Lessons from a nanobody against 4-oxalocrotonate

The target is a protein listed as 4-oxalocrotonate, from Planctomycetota, and the sequence used here may be one domain of it. The binder is a nanobody, a single antibody domain that meets its target mainly through three loops, CDR1, CDR2 and CDR3. Both chains are numbered sequentially from their first residue.

Target sequence: MPLVRISMREGRPPAAVTAIGDAVHRALVEAAKAPADGKFQIVTEHGPDGLVHPPSYMGVPKSDAFVVVQITMNAGRTVEVKRALYAKIAELLEKDAGVRPGDVIISLVEVPQENWSWGGGEMTYVK

The site on the target has two parts. One is a helical stretch with small, nonpolar residues, P14, A15, A16 and A19, with P13 in the loop just before it. The other runs from E94 to P101, where the helical residues E94, K95, D96 and A97 lead into a loop of G98, V99 and R100. The site therefore offers small greasy surfaces, exposed backbone and a few charges.

Every structure and every binding outcome in these notes comes from computer prediction, not from a laboratory measurement.

Starting nanobody: QVQLQESGGGLVQPGGSLRLSCAASGSISSFNFLGWYRQPPGKQREWVATIVRTGKLDYADSVKGRFAISRDNAKNTVYLQMNDLKPEDTAVYYCNAEGAYDNSWGQGTQVTVSS

In the starting model, N32 and F33 of the binder's CDR1 sit at the centre. N32 hydrogen-bonds to the backbone of target K95 and rests against target G98, while F33 covers target A15, A16 and A97. R53 in CDR2 also hydrogen-bonds to the backbone of K95. In CDR3, A100 lies against target G98 and R100, and Y101 hydrogen-bonds to target E94 while touching R100. W47, a framework residue, covers target P13 and P14. Each round below changes one or two binder residues in the best design so far, called the parent.

The first round makes the mutation F33L in CDR1. The modelled interface deteriorates sharply, and the parent stays. F33 lies over target A15, A16 and A97, and with L33 the model no longer settles on a trustworthy placement of the nanobody. Leucine is also greasy, so the likely loss is the broad, flat aromatic ring that covers several small alanines at once.

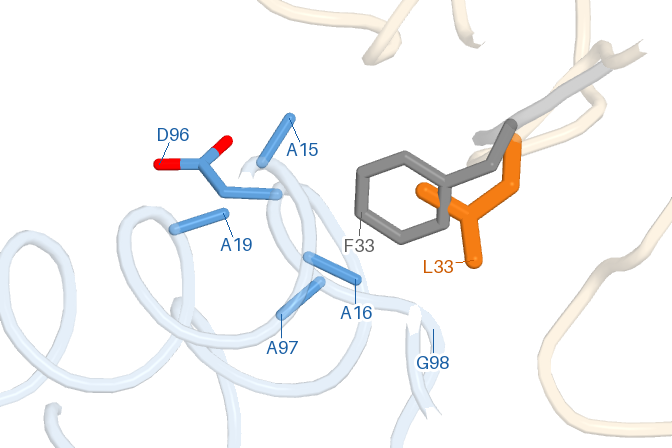
Close-up of F33L, with the old side chain in gray, the new one in orange and target residues including A15, A16 and A97 in blue. The close-ups each come from a single predicted structure, whose polar contacts are dashed; the text follows the consensus of the predictions, so the two can differ.

The second round pairs T50L in CDR2 with A100Q in CDR3. Together they make the modelled interface much worse, so neither is kept. T50 only grazes target P13 and A15, whereas A100 sits directly against target G98 and R100. The binding pose is lost in the prediction. Glutamine is much larger than alanine and may not fit beside G98, but the two mutations arrive together and the blame cannot be divided.

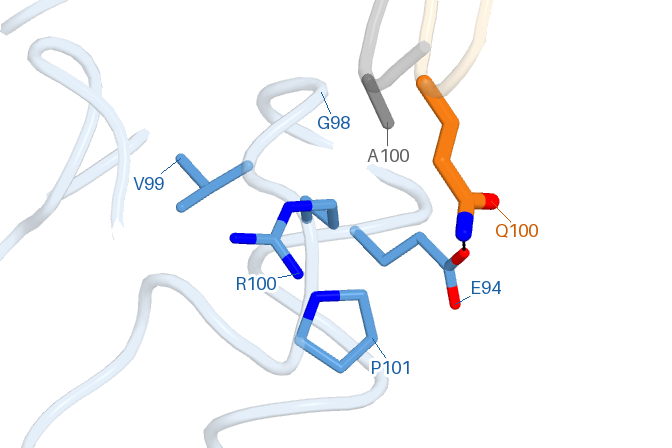
Close-up of A100Q beside target residues G98, V99 and R100.

The next round combines T50V in CDR2 with Y101F in CDR3. The modelled interface deteriorates greatly, and the parent is unchanged. Y101 hydrogen-bonds to target E94 and also touches R100. Phenylalanine keeps the ring but lacks the hydroxyl, so it cannot make that side-chain hydrogen bond. This is a plausible cause of the uncertain pose, though T50V may contribute.

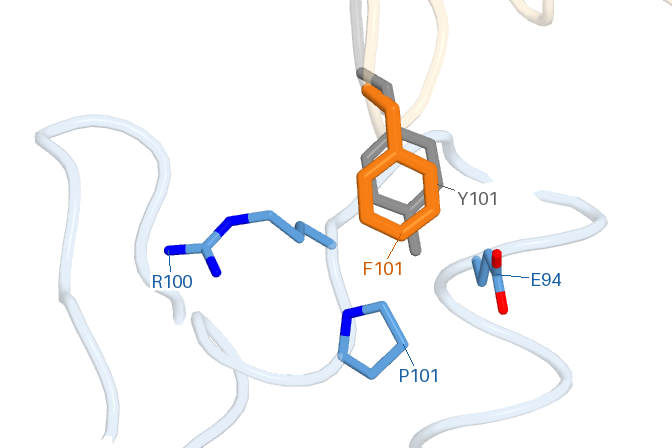
Close-up of Y101F near target residues E94, R100 and P101.

Y101S then tests the same CDR3 position alone. Again the modelled interface is far poorer, and the parent carries on. Serine has a hydroxyl but no ring, and it is much shorter than tyrosine. The model finds no reliable pose for S101, which suggests that a hydroxyl by itself does not replace tyrosine between target E94 and R100.

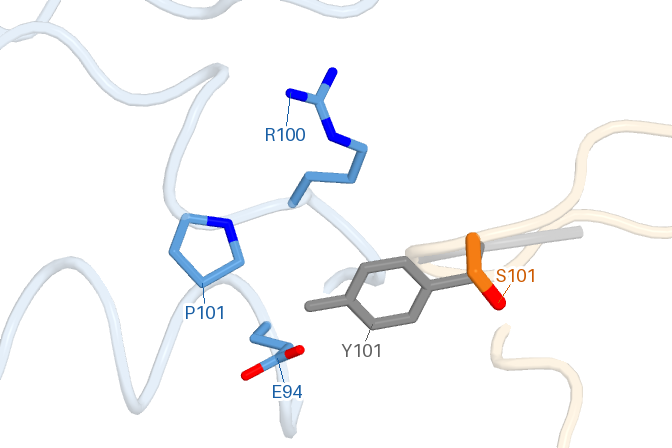
Close-up of Y101S near target residues E94, R100 and P101.

Attention returns to CDR1 with N32I. This single mutation costs the modelled interface a great deal, and it is dropped. N32 hydrogen-bonds to the backbone of target K95 and rests on G98. Isoleucine's side chain is nonpolar and cannot form a hydrogen bond, so the exposed backbone of K95 probably loses its partner. No dependable placement remains.

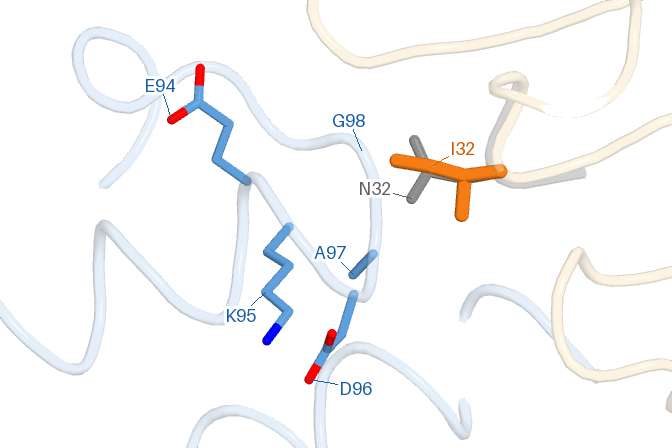
Close-up of N32I near target residues K95, A97 and G98.

The following round joins V52G in CDR2 to A100Y in CDR3. The modelled interface falls apart by a wide margin, and the parent is retained. V52 makes only light contact with target A15, while A100 lies close against target G98 and R100. Tyrosine is far bulkier than alanine, so crowding at G98 is a reasonable suspicion. V52G also removes a side chain, however, and the pair does not separate the two effects.

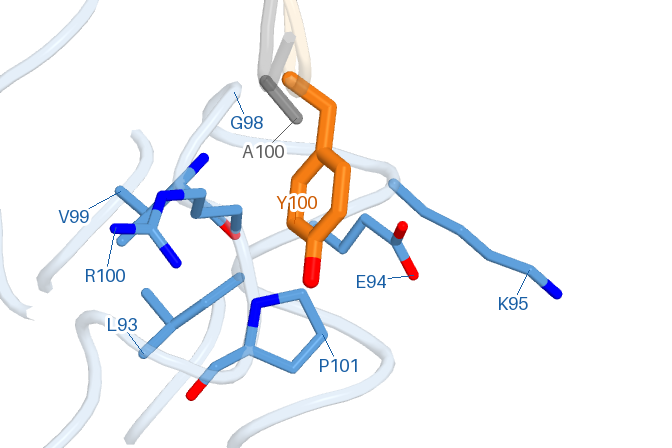
Close-up of A100Y, laid onto the earlier design's pose, near target residues G98, V99 and R100.

T54N comes next, in CDR2. The modelled interface improves by a large step, and T54N becomes part of the new parent. Neither T54 nor N54 keeps a lasting contact with the target, so the contacts do not explain the gain. The mutation may act indirectly, through the loop itself, but nothing here demonstrates it.

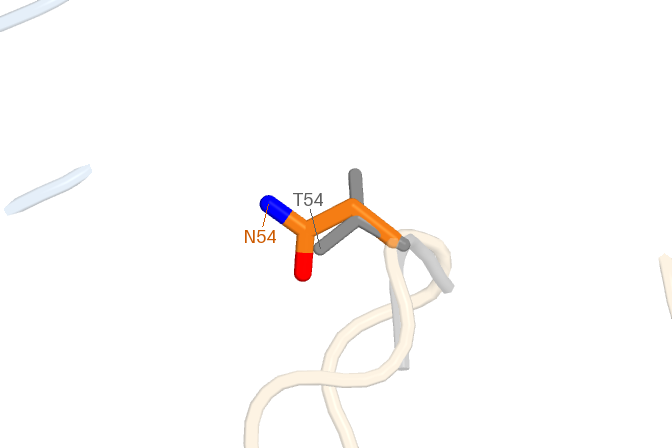
Close-up of T54N, where no target residue is close enough to be drawn.

On this new parent, V52L changes another CDR2 position. The modelled interface worsens severely, and the parent with N54 is kept. V52 touches target A15 only lightly, and L52 leaves the prediction without a settled pose. Leucine is just slightly larger than valine and equally nonpolar, so a tight fit is one possible reason, and a tentative one.

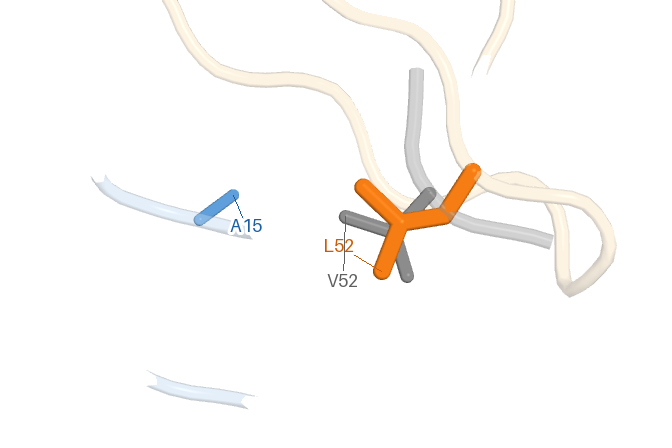
Close-up of V52L beside target residue A15.

The next round pairs N32Q in CDR1 with D58L in CDR2. The modelled interface drops steeply, and both mutations are discarded. In this parent N32 hydrogen-bonds to the backbone of target K95 and lies against A97 and G98, while D58 skims P14 and A15. Glutamine can still hydrogen-bond but is longer than asparagine, so size as well as polarity may matter at position 32. D58L also swaps a negative charge for a greasy side chain, and its share is unknown.

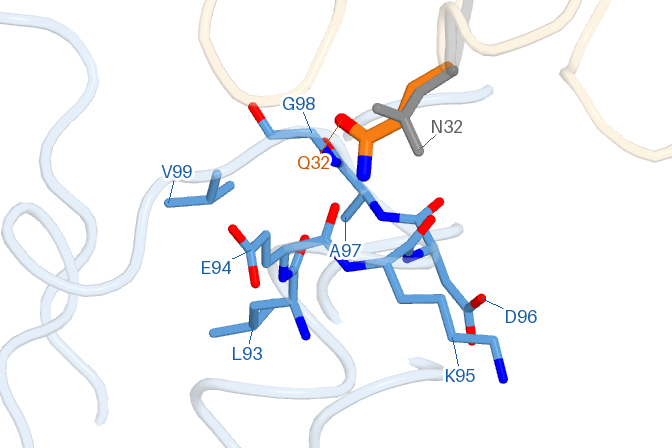
Close-up of N32Q, laid onto the earlier design's pose, near target residues K95, A97 and G98.

N32A and F33Y now change two neighbours in CDR1. Their combined effect on the modelled interface is strongly harmful, and the parent remains. A32 cannot supply the side-chain hydrogen bond that N32 gives to the backbone of target K95. Y33 keeps an aromatic ring but adds a polar hydroxyl where F33 covers the target alanines A15, A16, A19 and A97. Either change could upset the pose, and this round cannot say which does.

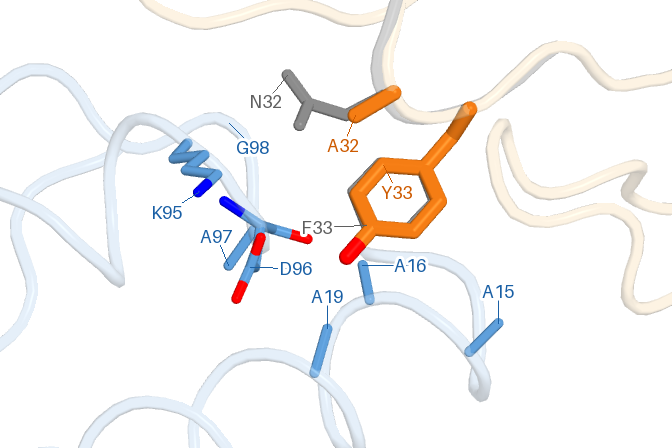
Close-up of N32A and F33Y, laid onto the earlier design's pose, near target residues A15, A16, K95 and A97.

V52Y places a large aromatic side chain in CDR2. The modelled interface suffers heavily, and the mutation is not carried forward. V52 has only a slight contact with target A15, and the model cannot place the nanobody reliably once Y52 is there. Tyrosine is much bigger than valine, so the likeliest difficulty is a lack of room.

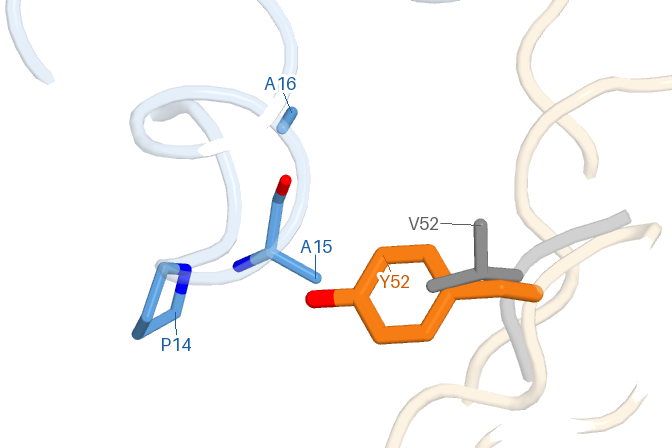
Close-up of V52Y, laid onto the earlier design's pose, near target residues P14, A15 and A16.

In CDR3, A100L is tried alone. The modelled interface becomes much weaker, and A100 stays in the parent. Alanine rests against target G98 and R100, and replacing it with leucine leaves no convincing pose. Leucine is nonpolar like alanine but considerably larger, which points to size as the probable problem.

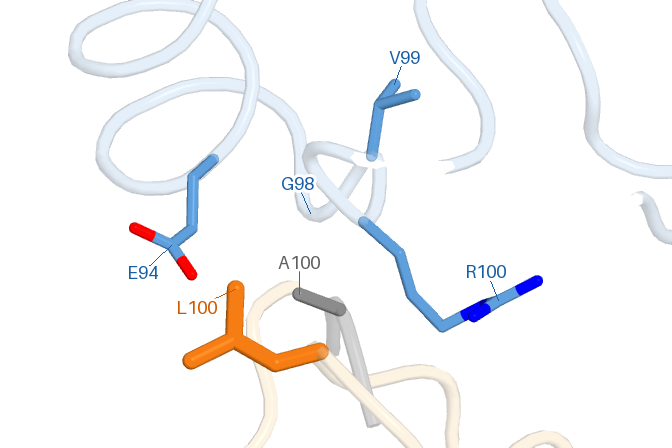
Close-up of A100L near target residues G98, V99 and R100.

The next round combines N32L in CDR1 with R53S in CDR2. The modelled interface collapses, and the parent is preserved. N32 and R53 each hydrogen-bond to the backbone of target K95. Leucine cannot make such a bond through its side chain, and serine, though polar, is far shorter than arginine. Losing both links to K95 would fit the result, but the round does not isolate either one.

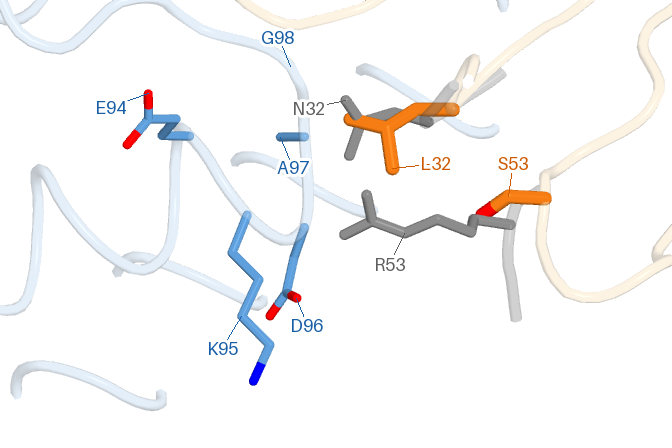
Close-up of N32L and R53S near target residues K95, D96, A97 and G98.

E98K and G99D alter two adjacent CDR3 residues. The modelled interface improves plainly, and both mutations enter the parent. E98 had only a faint contact with target P13, whereas K98 hydrogen-bonds to the backbone of target G98. D99, like G99 before it, makes slight contact with G98. Elsewhere, N32 gains a hydrogen bond to the backbone of G98 and A100 moves onto V99, while N32 leaves A97, F33 leaves A15 and A100 leaves R100. The new K98 bond is a natural candidate for the gain, yet the two mutations come as a pair.

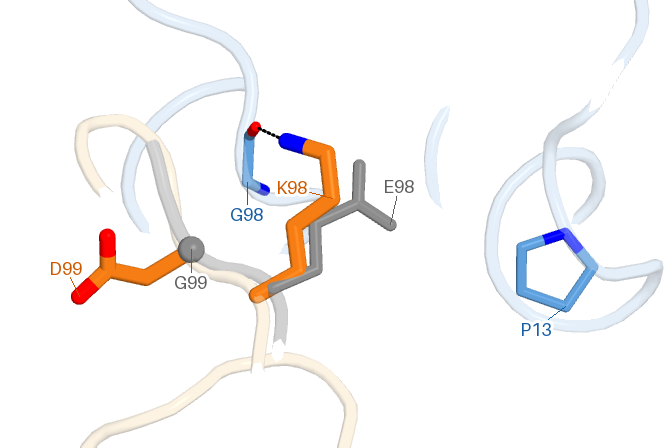
Close-up of E98K and G99D near target residues P13 and G98.

The same loop then receives D99E and A100P. The modelled interface declines drastically, and neither mutation is adopted. D99 meets target G98 only in passing, while A100 now sits against G98 and V99. Proline is more rigid than alanine and may force the loop out of shape, though the longer acid at position 99 could share the responsibility.

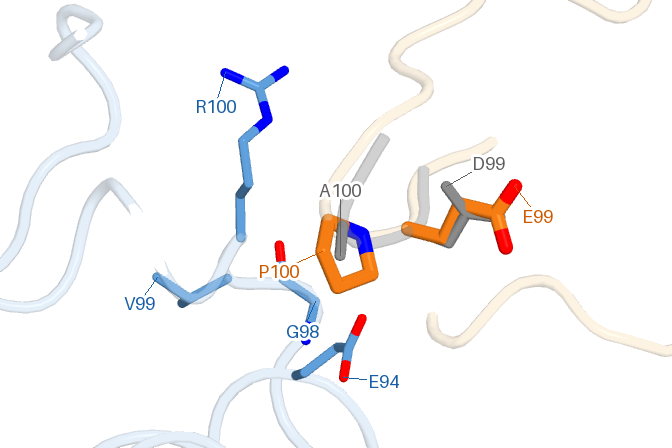
Close-up of D99E and A100P, laid onto the earlier design's pose, near target residues G98, V99 and R100.

R53Y follows in CDR2. The modelled interface is again far worse, and R53 is retained. This time new contacts are visible: Y53 hydrogen-bonds to target D96 and lies against it. In exchange, the R53 hydrogen bond to the backbone of target K95 disappears, N32 loses its bond to the backbone of G98, and F33 loses touch with A19. The new contact apparently does not repay those losses.

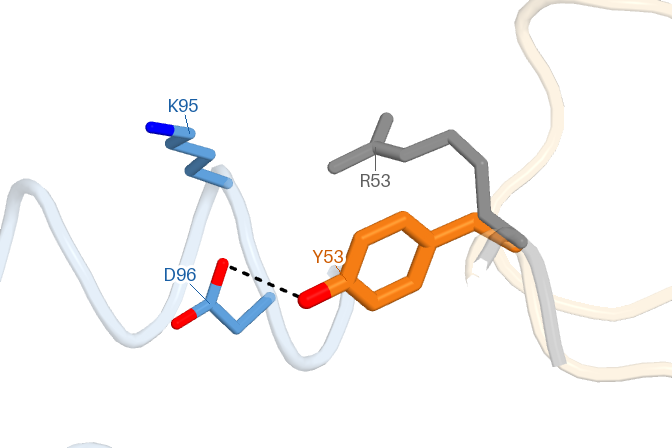
Close-up of R53Y near target residues K95 and D96.

D99N removes a negative charge from CDR3 while keeping nearly the same size. The modelled interface is essentially unchanged, so the parent keeps D99. Both side chains make the same slight contact with target G98, which suggests that the charge at position 99 matters little here.

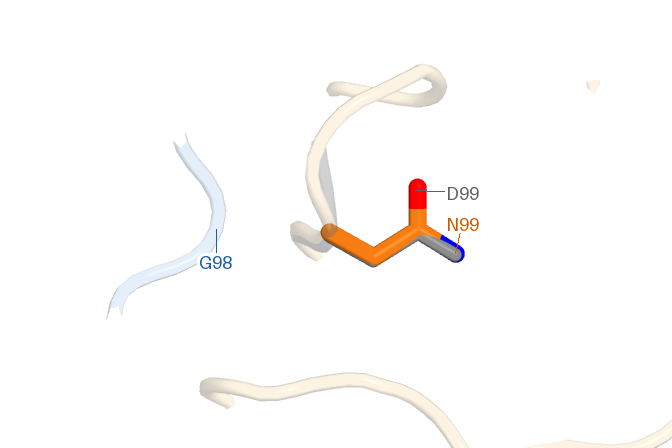
Close-up of D99N near target residue G98.

The best design overall is therefore the parent carrying T54N, E98K and G99D, and its modelled interface is far better than that of the starting nanobody.

Final nanobody: QVQLQESGGGLVQPGGSLRLSCAASGSISSFNFLGWYRQPPGKQREWVATIVRNGKLDYADSVKGRFAISRDNAKNTVYLQMNDLKPEDTAVYYCNAKDAYDNSWGQGTQVTVSS

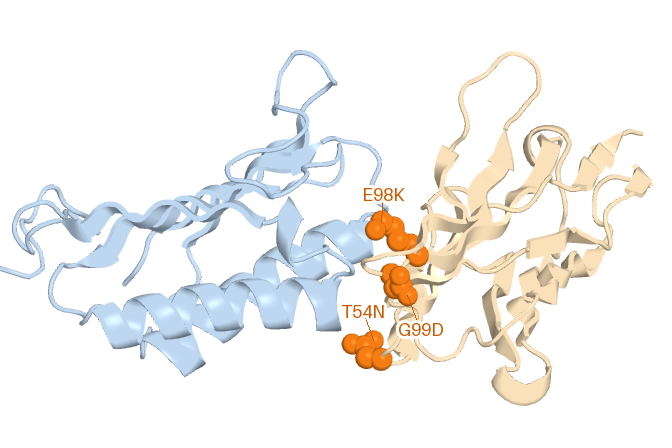
The whole final complex, with the target in pale blue, the binder in pale orange and the side chains that differ from the start as orange spheres.

What does this target want from a binder? The predictions favor a large, nonpolar aromatic at position 33, where F33 covers the target alanines A16, A19 and A97. Leucine fails there alone, and tyrosine fails alongside N32A. At position 32 they favor asparagine, which reaches the backbone of target K95 and G98. Isoleucine fails alone, and glutamine, alanine and leucine fail in pairs, so a compact polar side chain looks best.

At position 53, arginine's bond to the backbone of K95 seems worth keeping, since tyrosine does badly despite its new contact with target D96. At position 101, tyrosine appears to need both its ring and its hydroxyl beside target E94 and R100, though the evidence on the hydroxyl comes from a paired round. Position 100 favors small alanine against target G98 and V99. Leucine fails there alone, while glutamine, tyrosine and proline fail in company.

Around the edge, V52 is less tolerant than its light contact suggests, as both leucine and tyrosine fail there alone. T50 and D58 were changed only in losing pairs, so they are best left alone until tested singly. Lysine at position 98 is promising for its bond to the backbone of G98, with its separate effect still unproven, and position 99 accepts aspartate or asparagine equally. N54 helps for reasons the contacts do not show. W47, against target P13 and P14, was never varied. In general, the predictions favor keeping the central contacts intact, avoiding bulk next to G98, and looking for gains at positions that begin with little contact.